Shaping a minibinder for a phage tail assembly protein

How do you cover a greasy patch that has acidic side chains along its edges? Nonpolar groups gain from leaving water, while charged groups pay for it, and this site on a phage tail assembly protein puts them side by side. Our binder is a helical miniprotein of 89 residues. All structures and binding outcomes here are computed rather than measured.

Here is the target: MTKKSEDLAAATNSAVKSSFEHEFKVPLPYGPDKTLEKVTIRRPMGGDLRGVKLAMLQEIDAGVLFALLPRITTPLITEAHVQKIDPIDAVTIMVGINDFFSA

And here is the starting binder: SHLARLRRRLRRRLSPRQRRLILSFVRVLRRFARSPEALDRAADLMARIYIALVRGEPGSAYLNGEEPPPGDRAEIARMKEMLKEAARE

The predicted pose of the binder on its target:
């Protein structure tokens, strides 16, 4: 039994995914003369899901970005910022958020 | 319609969950693509995710410089155009 194999498996399987970091392919406009190059997106908790329709979560509707990102991002991004996200980044973020809700 | 054609192709190739993910990309393109160039780049990324899923690989397999097998290039191009057509509908 190899210790390295066990350590790799443990690192892969033992951490409950609580967040992921997204690097914007198209830097996000973030205030005057500034851009945001990366953002940390955390797993939504019950309070973060207040007012979010279950169907929106199950179908991974684009509206989930507007409803959740202002609540679960660091640095915080607003709905106005979300409107400016490039579709390449929006797709990647949606996949990551979908992973939080996968059975 | 273009969306109906897309749904039919996905049904033959992907699980229901995978189909829903790829169909959600149409909504992303409609909501977020602000130029023909942005649409084209995003549809290409989405088509690469699609082909990885068809092959039973992680969706990220072809996103960071690794090229898909040459035999899949035609299907990637077809899916890219189907996504773009559905988004313009």
């Amino acid at each position: 039994m190899t210790k390295k194999s066990e350590d790799l498996a443990a690192a892969t399987n033992s951490a409950v995914k609580s967040s992921f970091e997204h690097e914007f392919k198209v830097p996000l406009p973030y205030g005057p003369d500034k851009t945001l190059e990366k953002v940390t997106i955390r797993r939504p908790m019950g309070g973060d899901l207040r007012g979010v329709k279950l169907a929106m979560l199950q179908e991974i509707d684009a509206g989930v970005l507007f409803a959740l990102l202002p609540r679960i991002t660091t640095p915080l991004i607003t709905e106005a910022h979300v409107q400016k996200i490039d579709p390449i980044d929006a797709v990647t973020i949606m996949v990551g958020i979908n992973d939080f809700f996968s059975a | 319609s273009h969306l109906a054609r897309l749904r039919r192709r996905l049904r033959r190739r992907l699980s229901p969950r995978q189909r829903r993910l790829i169909l959600s990309f149409v909504r992303v393109l409609r909501r977020f693509a602000r130029s023909p160039e942005a649409l084209d780049r995003a549809a290409d990324l989405m088509a690469r995710i699609y082909i990885a899923l068809v092959r039973g690989e992680p969706g990220s397999a072809y996103l960071n410089g690794e090229e898909p097998p040459p035999g899949d290039r035609a299907e990637i191009a077809r899916m890219k155009e189907m996504l773009k057509e559905a988004a313009r509908e």

Each step edits the working design, meaning the best binder so far. We begin with L45→N, in the binder's third helix, where leucine rests against the target's I88. I'd call this a loser for predicted binding. Asparagine still reaches I88, and binder R27 gains a salt bridge to target E59, but a polar amide is probably a poor partner for that hydrocarbon side chain.

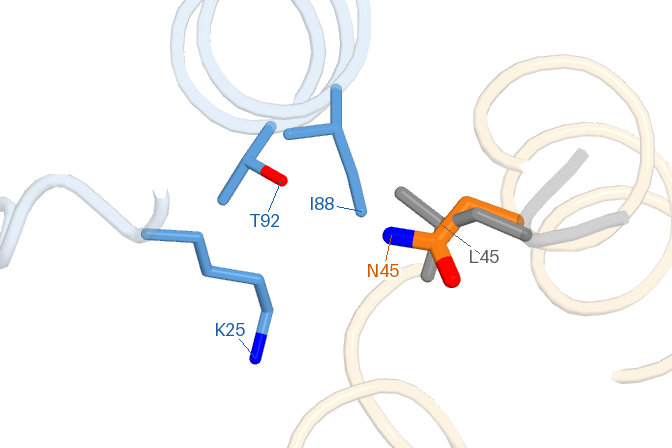
L45→N near target K25, I88 and T92, with the old side chain gray, the new one orange and target residues blue. Only one of the repeated predictions is pictured each time, with dashes for its possible hydrogen bonds; a bond that most other predictions lack is treated as absent in the text.

Next is S24→D in the second helix, where serine just grazes target I60 and M94. Given this edit, the model expects diminished binding. The aspartate lies against target D61, so repulsion between like charges is the likely cost. Binder R17 also loses its hydrogen bond to target S102.

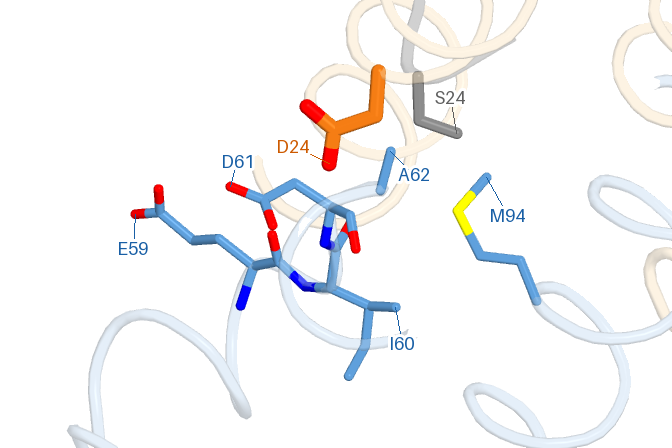
S24→D near target E59, I60, D61 and M94.

One turn along, V28→E replaces a valine that sits against target P87, V91 and M94. The edit makes predicted binding far weaker. No reliable bound arrangement emerges, plausibly because the old one would bury a charge among nonpolar groups.

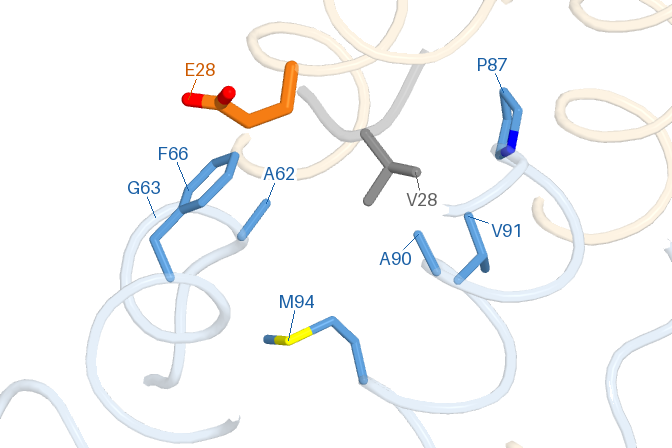
V28→E with target P87, A90, V91 and M94.

M79→L changes a fourth-helix methionine with no consistent target contact. I'd call it neutral for modelled binding. Leucine stays clear of the target too, and we keep the methionine.

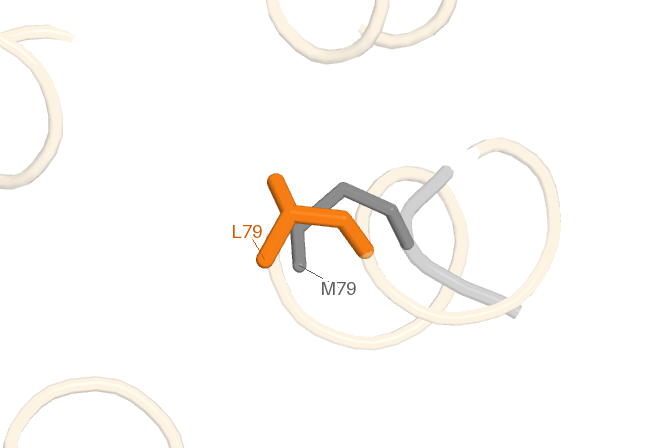
M79→L, with no target residue close enough to draw.

Back in the second helix, F32→I replaces a ring nestled among target L65, F66, V82, P87 and A90. The model expects binding to diminish, and it cannot place the binder with confidence. Isoleucine is hydrophobic too, but presumably lacks the reach and flat shape to span those residues.

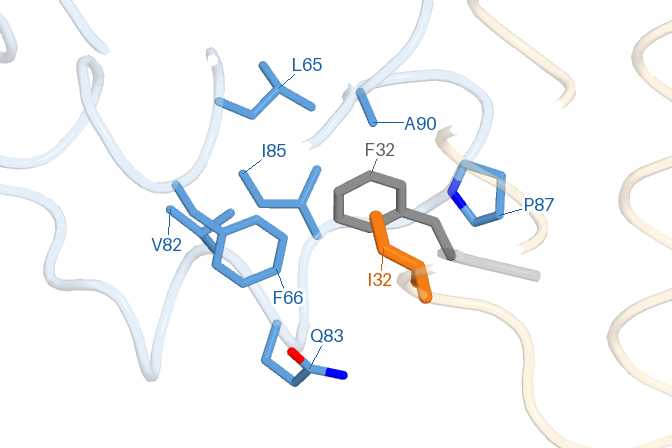
F32→I among target L65, F66, V82, P87 and A90.

A38→Y enlarges a third-helix alanine that lightly brushes target D86 and P87. This makes computed binding weaker. The docking becomes uncertain, so I can only suggest that the large ring crowds this edge of the site.

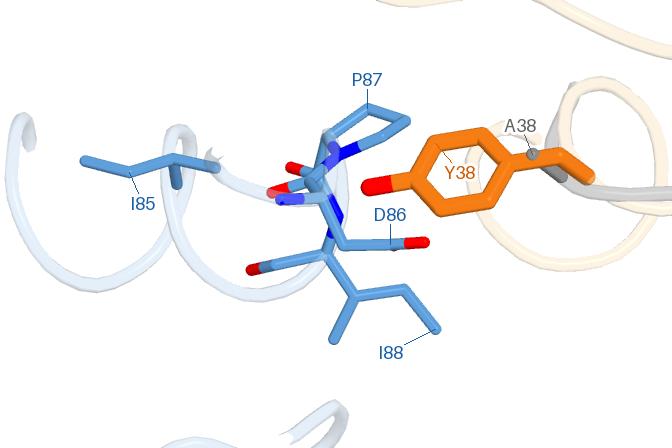
A38→Y, laid onto the earlier design's pose, near target D86 and P87.

R17→Y/R20→N changes two second-helix arginines. R17 hydrogen-bonds to target N98 and S102, while R20 leans on target E59. I'd call the pair a loser in the prediction. Tyrosine bonds to N98 and meets target Q58, but asparagine finds no lasting partner. Removing positive charge near E59 may hurt, though this step cannot separate the edits.

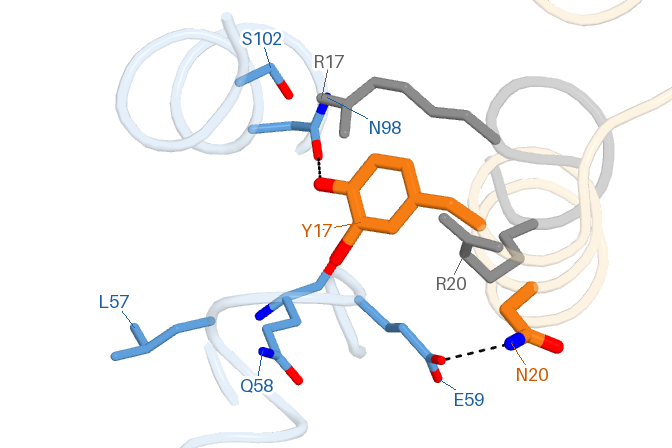
R17→Y/R20→N near target Q58, E59, N98 and S102.

R17→S alone shortens the side chain that bonds to target N98 and S102. Here the model expects essentially unaltered binding. Serine loses touch with the target, while binder A38 settles against target P87. Those hydrogen bonds seem dispensable, but the working design is still our starting sequence.

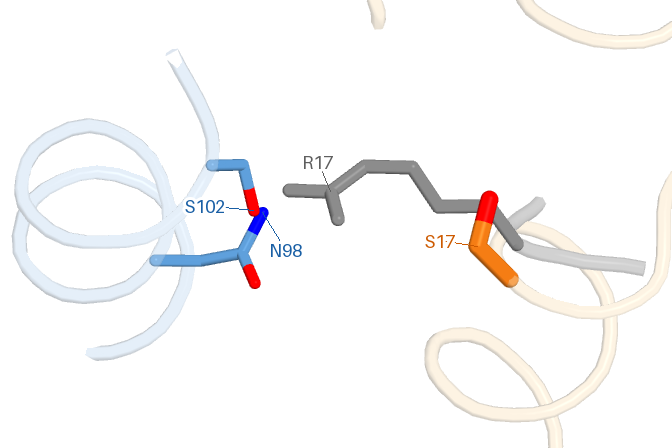
R17→S near target N98 and S102.

In the third helix, M46→V replaces a methionine lying against target V91. The edit makes predicted binding far stronger, and we carry it forward. Valine keeps the V91 contact. Nearby, binder F25 gains target M94, and binder V28 trades target P87 for A62 and A90. My reading is that a compact side chain lets the neighboring helix seat more snugly.

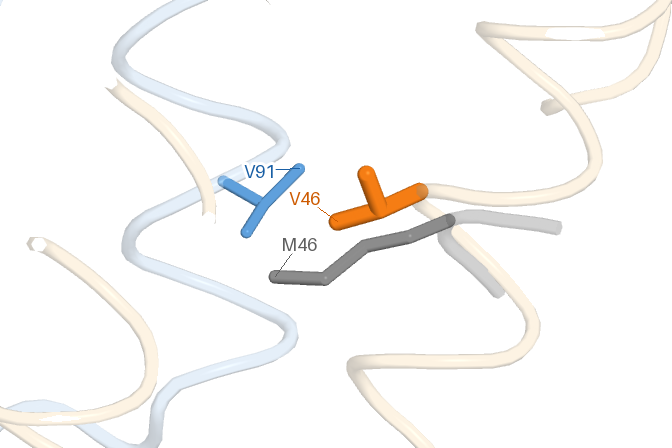
M46→V beside target V91.

A38→D alters an alanine that now rests on target P87. I'd call this neutral for expected binding, and it is not kept. Aspartate holds on to P87 but comes close to the like charge of target D86. Binder R20 loses a salt bridge to target E59, and binder S24 loses contact with target D61. The contacts don't explain why this costs so little.

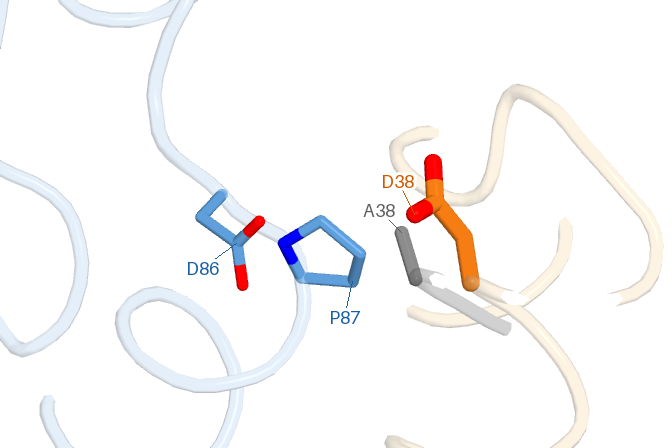
A38→D beside target D86 and P87.

A38→Q starts from the same alanine on target P87. With this edit, the model expects improved binding, so glutamine joins the working design. It keeps P87 and hydrogen-bonds to target D86, although the bridge from binder R20 to target E59 goes. A flexible, neutral hydrogen-bond donor plausibly suits this acidic edge.

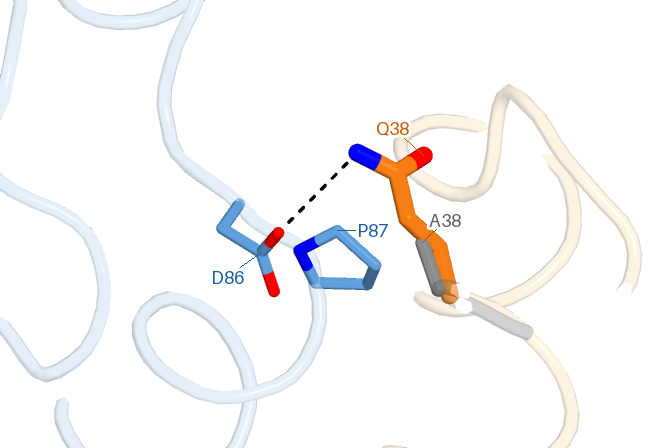
A38→Q beside target D86 and P87.

R5→A trims a first-helix arginine that has no regular partner on the target. It makes computed binding no different to speak of. Alanine makes no steady contact either, as fits a position outside the interface, and arginine stays.

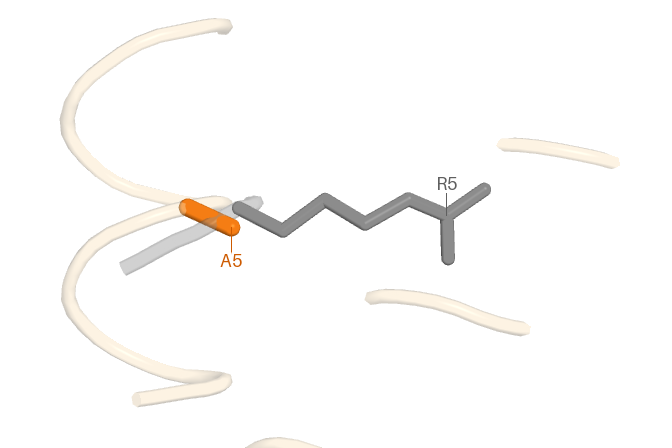
R5→A, with no target residue close enough to draw.

F32→W enlarges the ring that touches target L65, F66, V82, I85, P87 and A90. I'd call it a heavy loser for predicted binding. Tryptophan gives up V82 and I85, and binder V28, R31 and A33 lose their respective contacts with target A90, A62 and P87. Binder L21 does reach target I60. Taken with the isoleucine result, this suggests a pocket that selects for shape as well as greasiness.

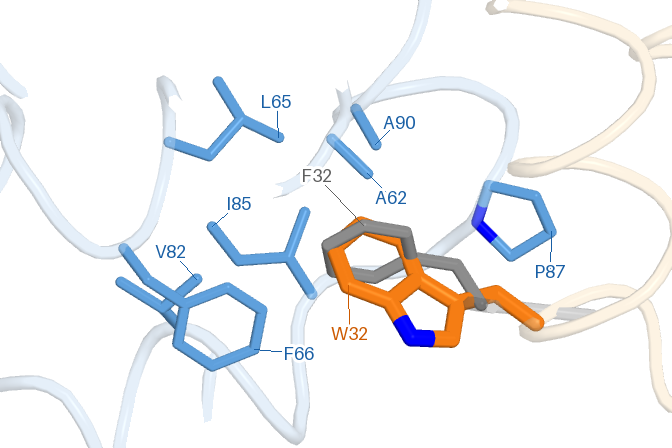
F32→W among target L65, F66, V82, I85, P87 and A90.

R41→D reverses the charge of a third-helix residue lying against target I88. The model expects binding to be about the same, so we retain arginine. Aspartate still touches I88, while binder A33 and I49 slip away from target P87 and V95, respectively. Charge here appears to matter little.

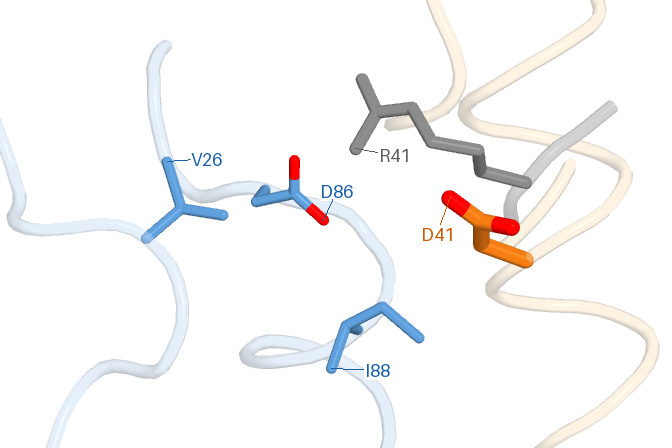
R41→D near target V26, D86 and I88.

Q38→I replaces the glutamine that bonds to target D86 and rests on P87. This makes modelled binding far weaker. Isoleucine keeps P87 but cannot form the hydrogen bond. Binder F32 loses target L65 and V82, and binder V28 loses target A90, though binder R27 gains a bridge to target D61. Branched bulk at this edge may disturb the central packing.

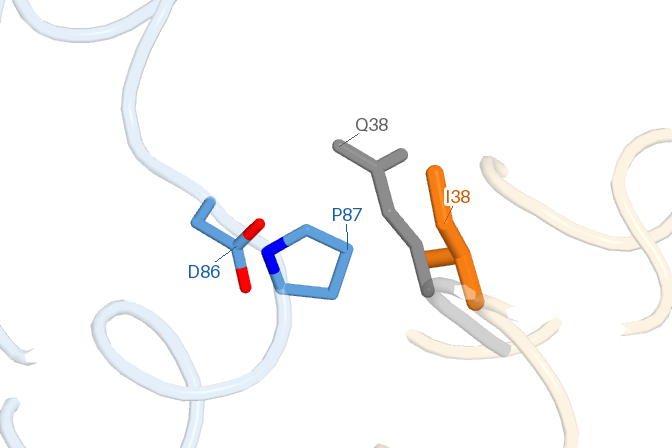
Q38→I beside target D86 and P87.

G59→A/E85→A changes a loop glycine that skims target V95 and a fourth-helix glutamate with no persistent target contact. I'd call the pair a winner for predicted binding, and both are carried forward. Yet A59 still only skims V95, and A85 remains off the interface. The contacts offer no explanation, and neither edit can take the credit alone.

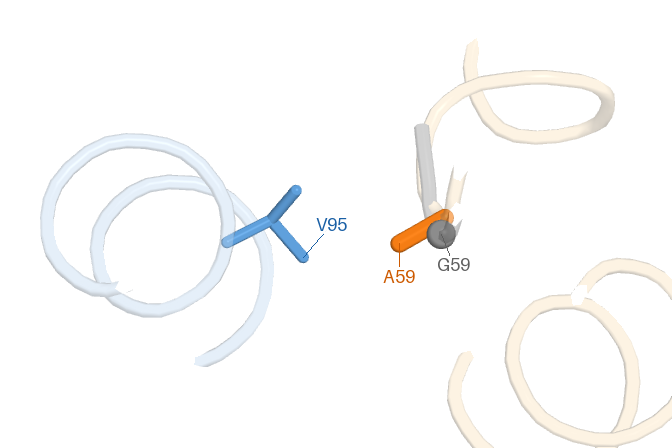
G59→A near target V95.

V46→I/A59→G enlarges the valine on target V91 and restores glycine where alanine grazes target V95. Given these edits, the model expects diminished binding. Isoleucine keeps V91, while glycine drifts out of contact. Binder R34 loses a hydrogen bond to the backbone of target Q83, and binder R41 a salt bridge to target D86. Extra bulk, a looser loop or both could be responsible.

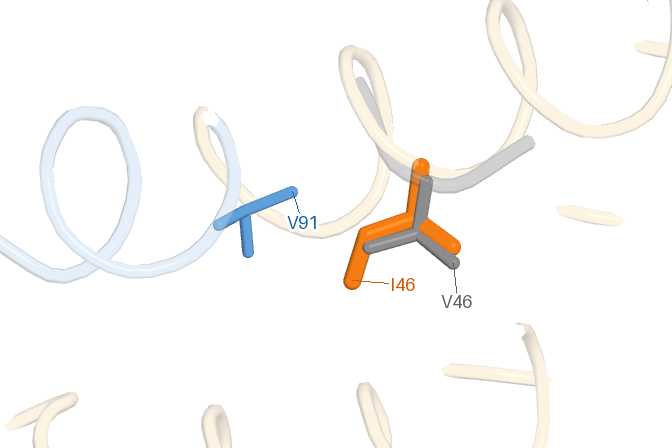
V46→I beside target V91.

F25→L replaces a second-helix ring lying across target V91, M94 and V95. It makes predicted binding stronger, and we keep it. Leucine lets go of V95 but holds the others. Binder V28 gains target V91, and binder S24 now touches target I60 and bonds to the backbone of target E59. Again, a smaller hydrophobic residue seems to let its neighbors approach.

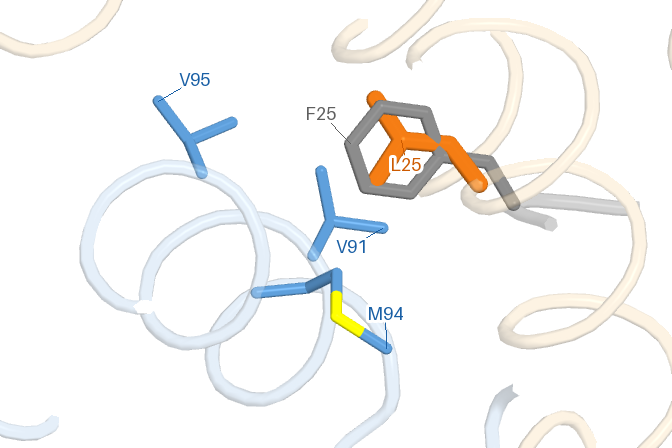
F25→L near target V91, M94 and V95.

L25→I/R34→Q changes that leucine on target V91 and M94, along with a loop arginine in glancing contact with target Q83. I'd call this a loser for computed binding. Glutamine still only brushes Q83, and isoleucine loses M94. Binder S24 and R27 lose their bonds to the backbone of target E59, and S24 leaves target I60. I suspect isoleucine's branching near the backbone, but the edits are not separated.

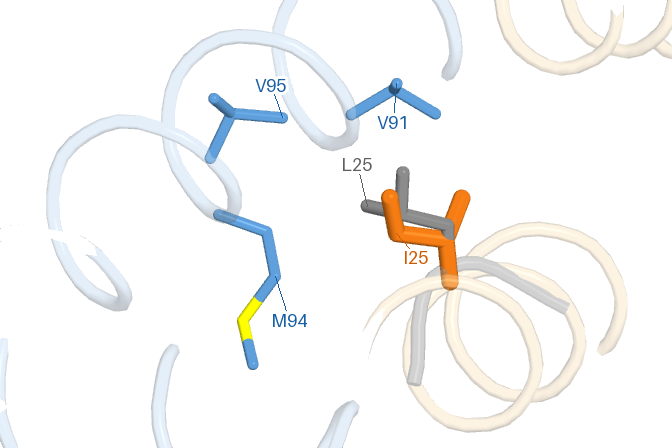
L25→I near target V91, M94 and V95.

The best design overall therefore carries F25→L/A38→Q/M46→V/G59→A/E85→A. It is predicted to bind far better than the start, with a confidently modelled interface.

Here is its sequence: SHLARLRRRLRRRLSPRQRRLILSLVRVLRRFARSPEQLDRAADLVARIYIALVRGEPASAYLNGEEPPPGDRAEIARMKEMLKAAARE

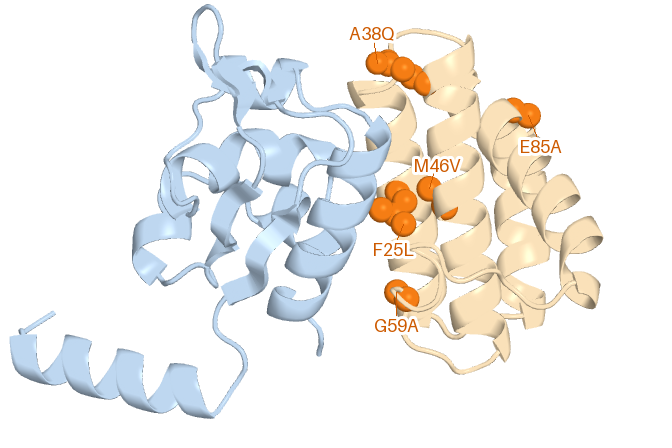
The whole final complex, with the target pale blue, the binder pale orange and side chains that differ from the start as orange spheres.

So what does this target want? The predictions favor a closely fitted hydrophobic face on the binder's second and third helices. That means phenylalanine at 32, among target L65, F66, V82 and P87; valine at 28, against target A90, V91 and M94; and leucine at 45, on target I88. Around target V91 they prefer modest size, with leucine at binder position 25 and valine at 46.

At the acidic edges, they favor neutral polar binder residues: serine at 24, bonding to the target's backbone, and glutamine at 38, although its bond to target D86 is absent from the final model. The binder's alanines at 59 and 85 are supported as a pair. The things to avoid, by these predictions, are negative charge at 24 or 28, a polar amide at 45, a bulky ring or branched hydrocarbon at 38, and a shorter or larger substitute for the phenylalanine at 32.